# Reshaping a minibinder against a Paenibacillus nucleoside 2-deoxyribosyltransferase-like protein

The target is a nucleoside 2-deoxyribosyltransferase-like protein from Paenibacillus. Its site spans helices, strands and loops, with aromatic rings set among charged side chains and exposed backbone.

Target sequence: MLSVIVLGFRMEDVVNIPEIAWAFPDTSASSSLSGREYALIVDKMVDQADVVLVNLQRTGFSCTEVVVMHQAFKQHKFILGVGVQASEPLIDSFVSKQVVELSSAIQHMQKHYMLISQS

The starting binder has 75 residues and meets the site with its second and third helices.

Starting sequence: SRDEAVRRFERIERKFRRRLARKAKREMRRPGITRLQLFRALMKELRRFAKRENLDPYVVKKLADPVDDFMEKIN

Predicted structure:
Amino acid sequence: MLSVIVLGFRMEDVVNIPEIAWAFPDTSASSSLSGREYALIVDKMVDQADVVLVNLQRTGFSCTEVVVMHQAFKQHKFILGVGVQASEPLIDSFVSKQVVELSSAIQHMQKHYMLISQS
Amino acid sequence: SRDEAVRRFERIERKFRRRLARKAKREMRRPGITRLQLFRALMKELRRFAKRENLDPYVVKKLADPVDDFMEKIN
């Protein structure tokens, strides 16, 4: 399964695709986890990620989102941005490729990185 | 200068595209290789190339385009 970290979209915004494992770092936080434990989970999510999908059509990014993007960028992960431009220059600087809308991003991942089986 | 940086990147990109093509050709001969496995192998090659050439992460992010170009070609 393609491992995709999602930043700035909700679970209901993305469609269920059998070949994609969607990961939502912000929703993985739990009141029962220490900051250290949460950081270790985020580190593992980034290490296992094939793609980072990020919503650029917004202002303000959480600390988790910035950490995830920076770690992914430093590990040379593919960062796919949705939108015309980021509101923050640093965030924009991490992005590998931009598409105009979420549906275009999903189509890109399906066409390039996945087997689309038709029986 | 900007012109010198562009020429330097073009040389790096050509070198990477050569290595990518060789890696992809070898991977595609493996029985049962999936598009996902190929993509992961090419991204791993990108990371290995980045380390070998001691590339700035801002240069490396632009080398994702060669990977996408190759994945498009084999559709």

All structures and binding outcomes here come from computed predictions of the interface, not from measurement. Each candidate is made from the current lead, the best design so far. Swapped residues belong to the binder, and the partners they touch belong to the target.

## Candidate 1: L36->N, E72->F

Binder L36 rests against target M1 and L2 and shares a backbone hydrogen bond with Y113, while E72 touches H112. Predicted affinity is far lower after these swaps.

N36 keeps the backbone bond but loses M1, and F72 still meets H112. A polar amide probably suits the greasy N-terminal patch poorly, though F72 may share the blame.

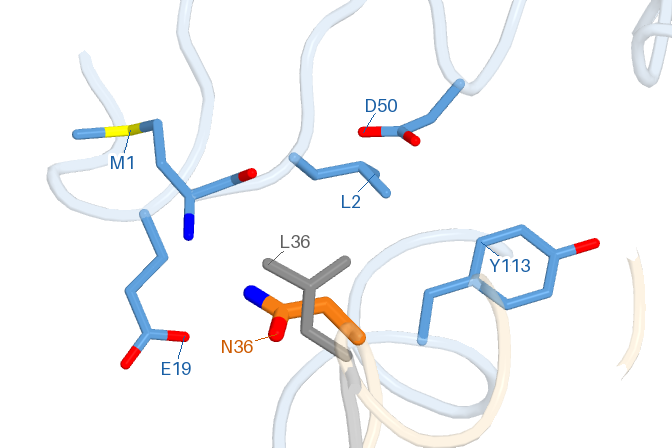
L36->N near target M1, L2 and Y113, with the old side chain gray, the new one orange and target residues blue. These views use one predicted model apiece and draw its polar contacts as dashes; the text goes by what most predictions agree on, which may be fewer bonds.

## Candidate 2: Y58->S, A64->M

On helix 3, Y58 lies against target F73 and hydrogen-bonds to S93, and A64 touches F78. The pair comes out ahead in the prediction and becomes the current lead.

S58 only grazes F73, but M64 stretches across H76, K77 and F78. The flexible methionine plausibly fills space that alanine leaves empty, although neither swap is tested alone.

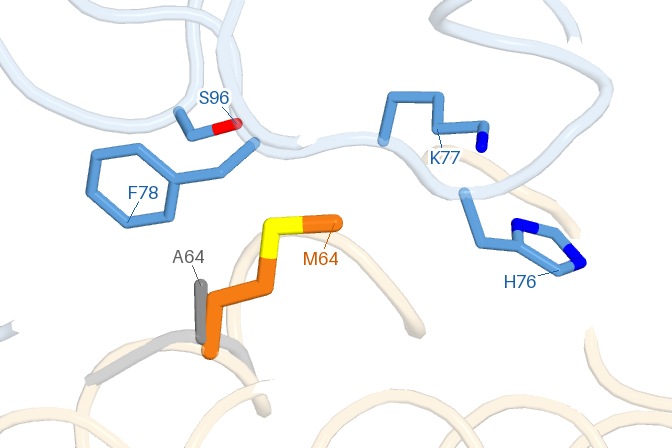
A64->M beside target H76, K77 and F78.

## Candidate 3: R40->W, V60->Y

R40, on helix 2, forms a salt bridge with target D50 and a hydrogen bond to the M1 backbone. V60, on helix 3, touches H76. The swaps are predicted to diminish binding sharply.

The binder can no longer be placed reliably. Tryptophan cannot replace the charge pair and tyrosine may crowd H76, so either could be responsible.

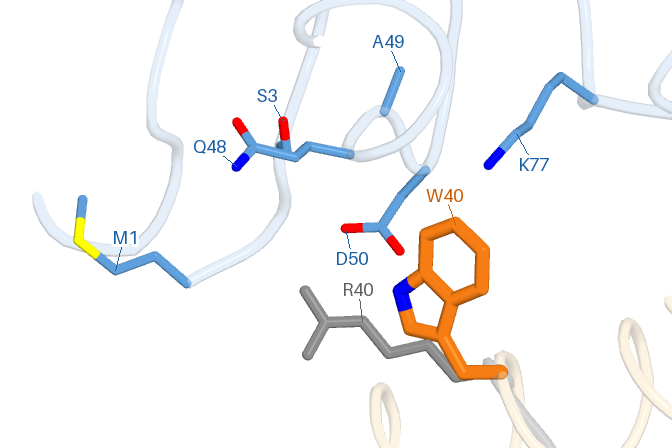
R40->W, laid onto the earlier design's pose, near target M1 and D50.

## Candidate 4: S58->I, D68->A, E72->Q, N75->R

D68 hydrogen-bonds to target H108 and Y113, and E72 pairs with K111. S58 and the terminal N75 just brush F73 and K111, respectively. This candidate falls far behind in the prediction.

I58 meets F73, but A68 has no steady partner, Q72 loses the salt bridge, and R75 brings positive charge near K111. Lost polar bonds and added repulsion probably combine.

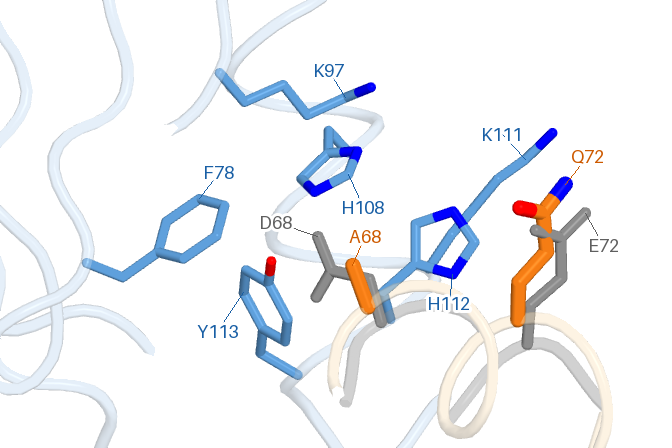
D68->A and E72->Q near target H108, K111, H112 and Y113.

## Candidate 5: R35->L, M43->Y, R47->L, N75->W

Both helix 2 arginines hydrogen-bond to target backbone, R35 at K111 and H112, and R47 at Q75 and H76. M43 skims H76 and F78, and N75 skims K111. Together the swaps are expected to hurt badly.

No dependable complex emerges. Leucine side chains cannot donate hydrogen bonds, a likely cost, though the new rings may also interfere.

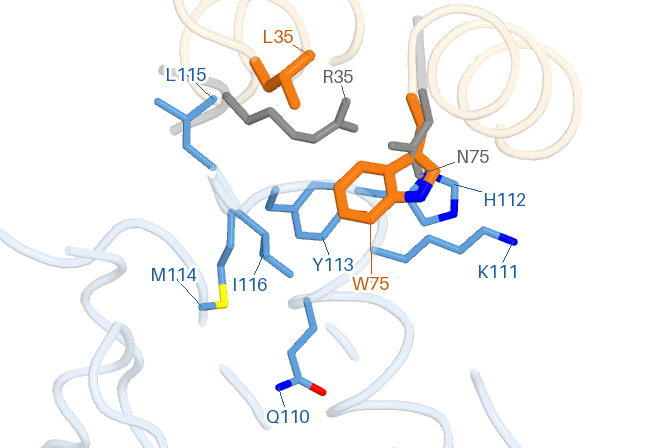
R35->L and N75->W near target K111, H112 and L115.

## Candidate 6: P57->N, M71->S

At opposite ends of helix 3, P57 sits against target F73, K74 and H76, and M71 against H112. Predicted affinity drops steeply.

N57 loses K74, S71 hardly reaches the target, and binder R35 loses its bond to H112. Both positions may need nonpolar surface against the target's rings.

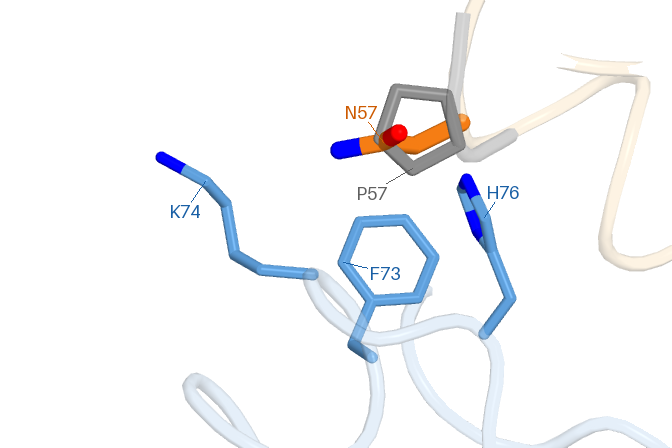
P57->N beside target F73, K74 and H76.

## Candidate 7: R35->K, L36->K, F39->Y, R40->N

These swaps cluster on helix 2, where R35 holds target K111 and H112, L36 covers M1 and L2, F39 touches Y113, and R40 pairs with D50. The prediction puts this candidate far behind.

Its position on the target is uncertain. Putting a charge on the hydrophobic patch and removing the partner of D50 are plausible causes.

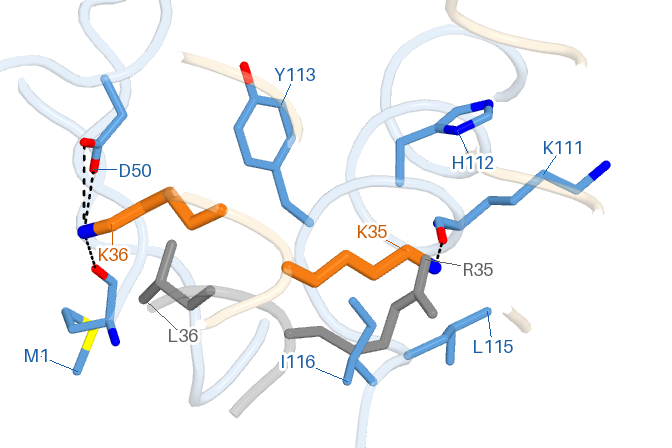
R35->K and L36->K near target M1, K111, H112 and Y113.

## Candidate 8: N54->G, M64->Q, D68->H, M71->I

Loop residue N54 has no steady partner. M64 spans target H76 to F78, D68 bonds to H108 and Y113, and M71 touches H112. Predicted affinity is about the same, so the current lead stays.

Q64 hydrogen-bonds to S96 and the backbone of H76 and K77. H68 nestles among the rings and keeps the Y113 bond, and I71 still meets H112. Binder R35 and R47 lose backbone bonds, so gains and losses may cancel.

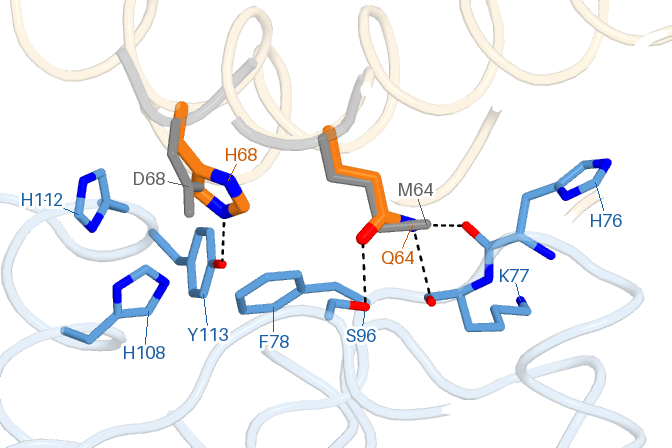
D68->H and M64->Q among target H76, F78, S96 and Y113.

## Candidate 9: F39->W, R40->Y, M64->Y, D68->H

In the current lead, F39 and D68 both contact target Y113, R40 pairs with D50, and M64 lies along H76 to F78. The combination is predicted to diminish binding greatly.

There is no trustworthy arrangement to inspect. Since H68 is tolerated in candidate 8, suspicion falls on the lost salt bridge and the bulkier rings.

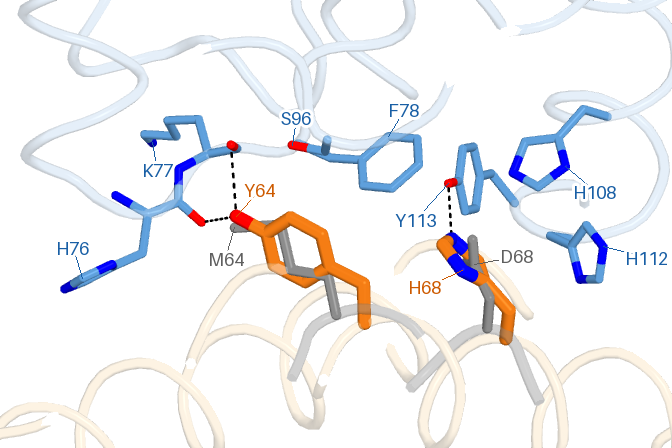
D68->H and M64->Y near target H76, F78, H108 and Y113.

## Candidate 10: R35->L, M71->I

R35 bonds to the backbone of target K111 and H112 while lying against M114 and L115. M71 touches H112. Predicted affinity is much lower.

The binder finds no convincing placement. I71 is tolerated in candidate 8, which points to L35. The backbone carbonyls at this target helix end probably want a long, positively charged donor.

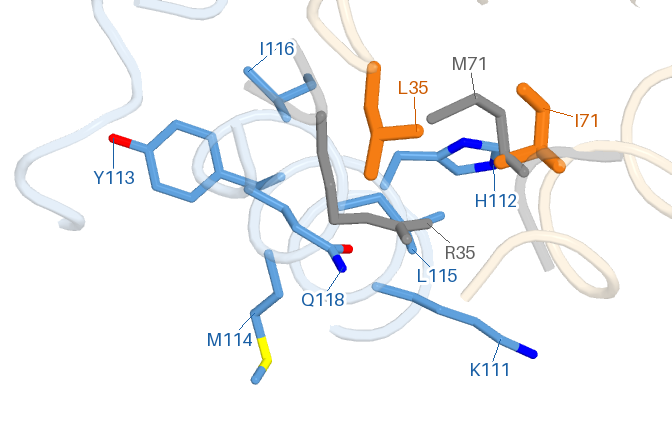
R35->L and M71->I near target K111, H112, M114 and L115.

## Candidate 11: R47->Y, S58->Y, M64->Y, M71->S

R47 bonds to the backbone of target Q75 and H76, S58 grazes F73, M64 covers H76 to F78, and M71 meets H112. These swaps are expected to hurt severely.

Y58 reaches F73 and S93, and Y64 adds backbone bonds to H76 and K77. However, Y47 loses the arginine's bonds and S71 nearly lets go of H112. Those losses may outweigh the new contacts.

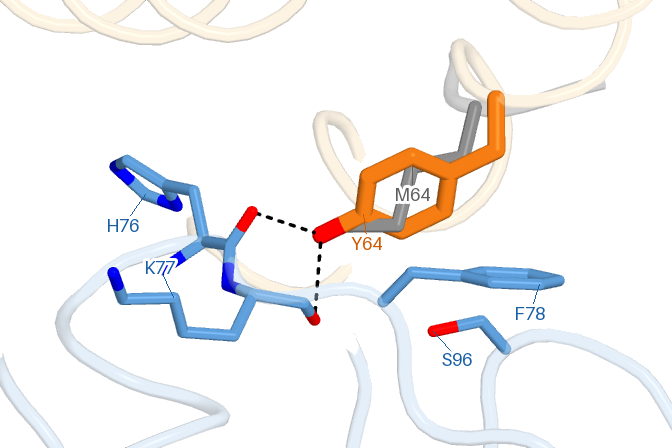
M64->Y beside target H76, K77, F78 and S96.

## Candidate 12: F39->Y, E72->V

F39 leans on target Y113, and E72 forms a salt bridge with K111. The prediction is essentially level, and the current lead is kept.

Y39 retains Y113, and V72 touches K111 and H112 without a charge pair. That salt bridge therefore looks dispensable, at least alongside Y39.

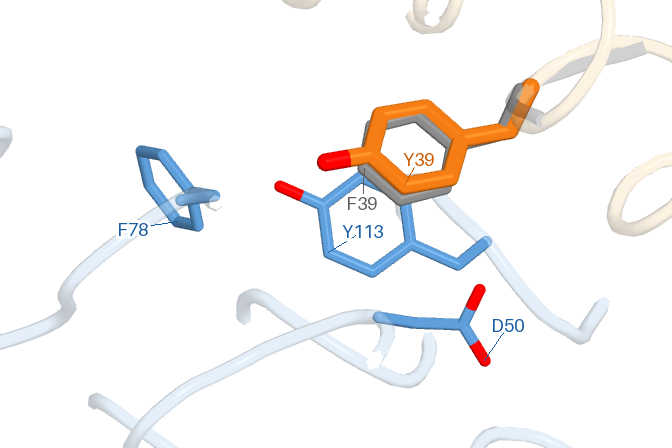
F39->Y near target D50, F78 and Y113.

## Candidate 13: F39->Y, P57->V

F39 contacts target Y113, while P57 fits against F73, K74 and H76. This pair comes out far behind in the prediction.

The model cannot settle on a bound position. With Y39 tolerated in candidate 12, V57 is the likelier cause. Proline may both fit this surface and stabilize the start of helix 3.

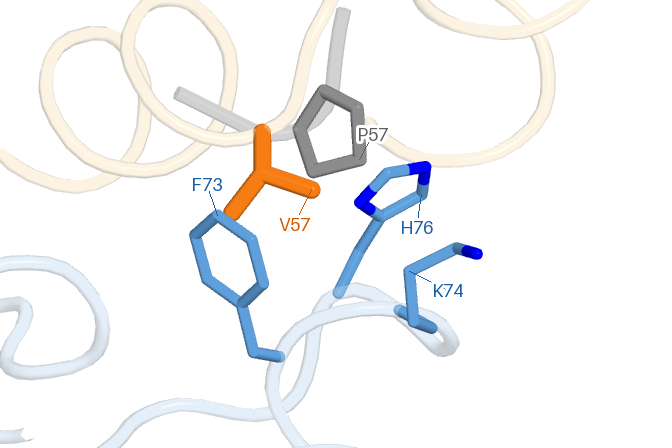
P57->V, laid onto the earlier design's pose, beside target F73, K74 and H76.

## Candidate 14: K61->R, D68->Y

K61 donates hydrogen bonds to the backbone of target D92, S93 and V95, and D68 bonds to H108 and Y113. A large loss of binding is predicted.

R61 keeps S93 and V95 but loses D92. Y68 lies among the rings without hydrogen bonding, and binder M71 leaves H112. Tyrosine may be too large here, though R61 could contribute.

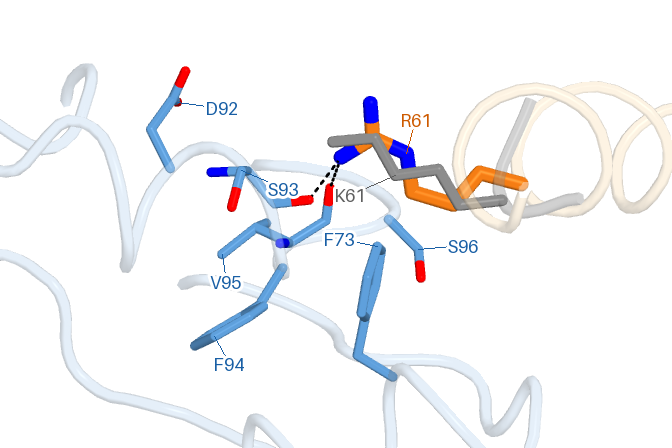
K61->R near target D92, S93, V95 and S96.

## Candidate 15: E13->L, R35->K, D65->G, E72->D

E13 on helix 1 and D65 on helix 3 have no steady target contact. R35 bonds to the backbone of K111 and H112, and E72 pairs with K111. The set is predicted to boost binding and becomes the current lead.

K35 keeps the K111 backbone bond and lies along H112, Y113 and L115, while D72 preserves the salt bridge. Binder F39 gains V51 and binder K61 settles against F73 and V95, although D68 loses its Y113 bond. The helices may seat better, but the contacts do not show which swap helps.

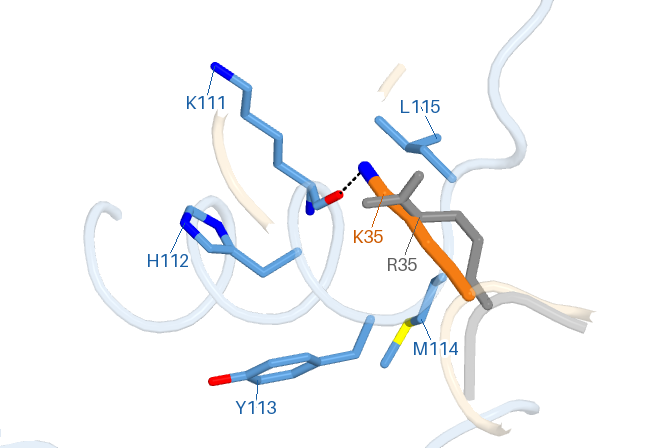
R35->K beside target K111, H112, Y113 and L115.

## Candidate 16: L36->F, F39->Y, R47->Y, P57->Y

L36 covers target M1 and L2, F39 meets V51 and Y113, R47 bonds to Q75 and H76, and P57 touches F73, K74 and H76. Predicted affinity is far lower.

No reliable docking remains. Larger rings may overfill the contacts at 36 and 57, and tyrosine probably cannot replace the bonds of R47.

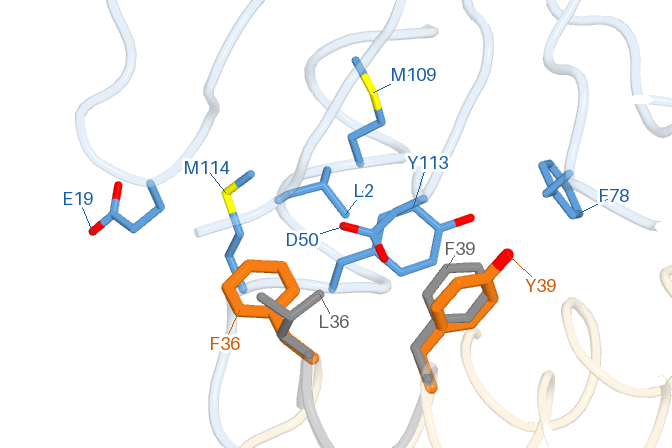
L36->F and F39->Y, laid onto the earlier design's pose, near target L2, F78 and Y113.

## The resulting design

Candidate 15 is the overall best, far ahead of the start in the prediction and with a confidently modelled interface. It carries Y58->S and A64->M from candidate 2, plus E13->L, R35->K, D65->G and E72->D.

Final sequence: SRDEAVRRFERILRKFRRRLARKAKREMRRPGITKLQLFRALMKELRRFAKRENLDPSVVKKLMGPVDDFMDKIN

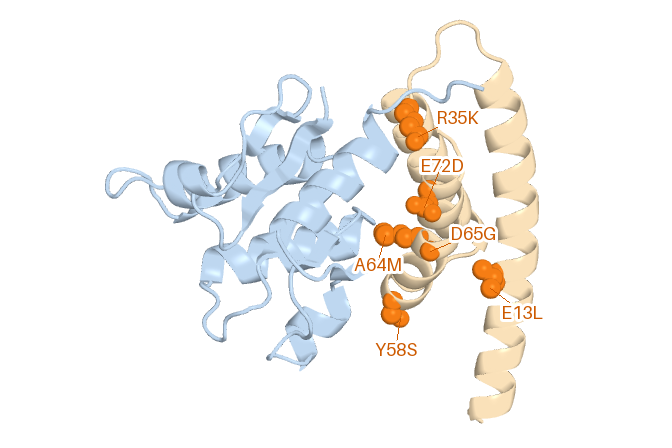
The final complex, with the target pale blue, the binder pale orange and side chains that differ from the start as orange spheres.

## What this target wants

Every candidate combines swaps, so preferences at single positions are inferences. On binder helix 2, the predictions favor lysine or arginine at 35 for the target backbone around K111, leucine at 36 for M1 and L2, and phenylalanine or possibly tyrosine at 39 for Y113. They also favor arginine at 40 for D50 and at 47 for the backbone of Q75 and H76.

On helix 3, they favor proline at 57 and valine at 60 near target H76, with lysine at 61 reaching the backbone around S93. Position 64 suits a long, flexible side chain over F78, preferably methionine, with glutamine tolerated. Position 68 suits a modestly sized hydrogen-bonding group, aspartate or histidine, and 71 needs nonpolar bulk against H112. An acid at 72 complements K111 but appears optional.

The predictions disfavor combinations that remove the positive charges at 35, 40 or 47, replace L36 or P57, shrink 71 to serine, or add several bulky aromatics to the interface.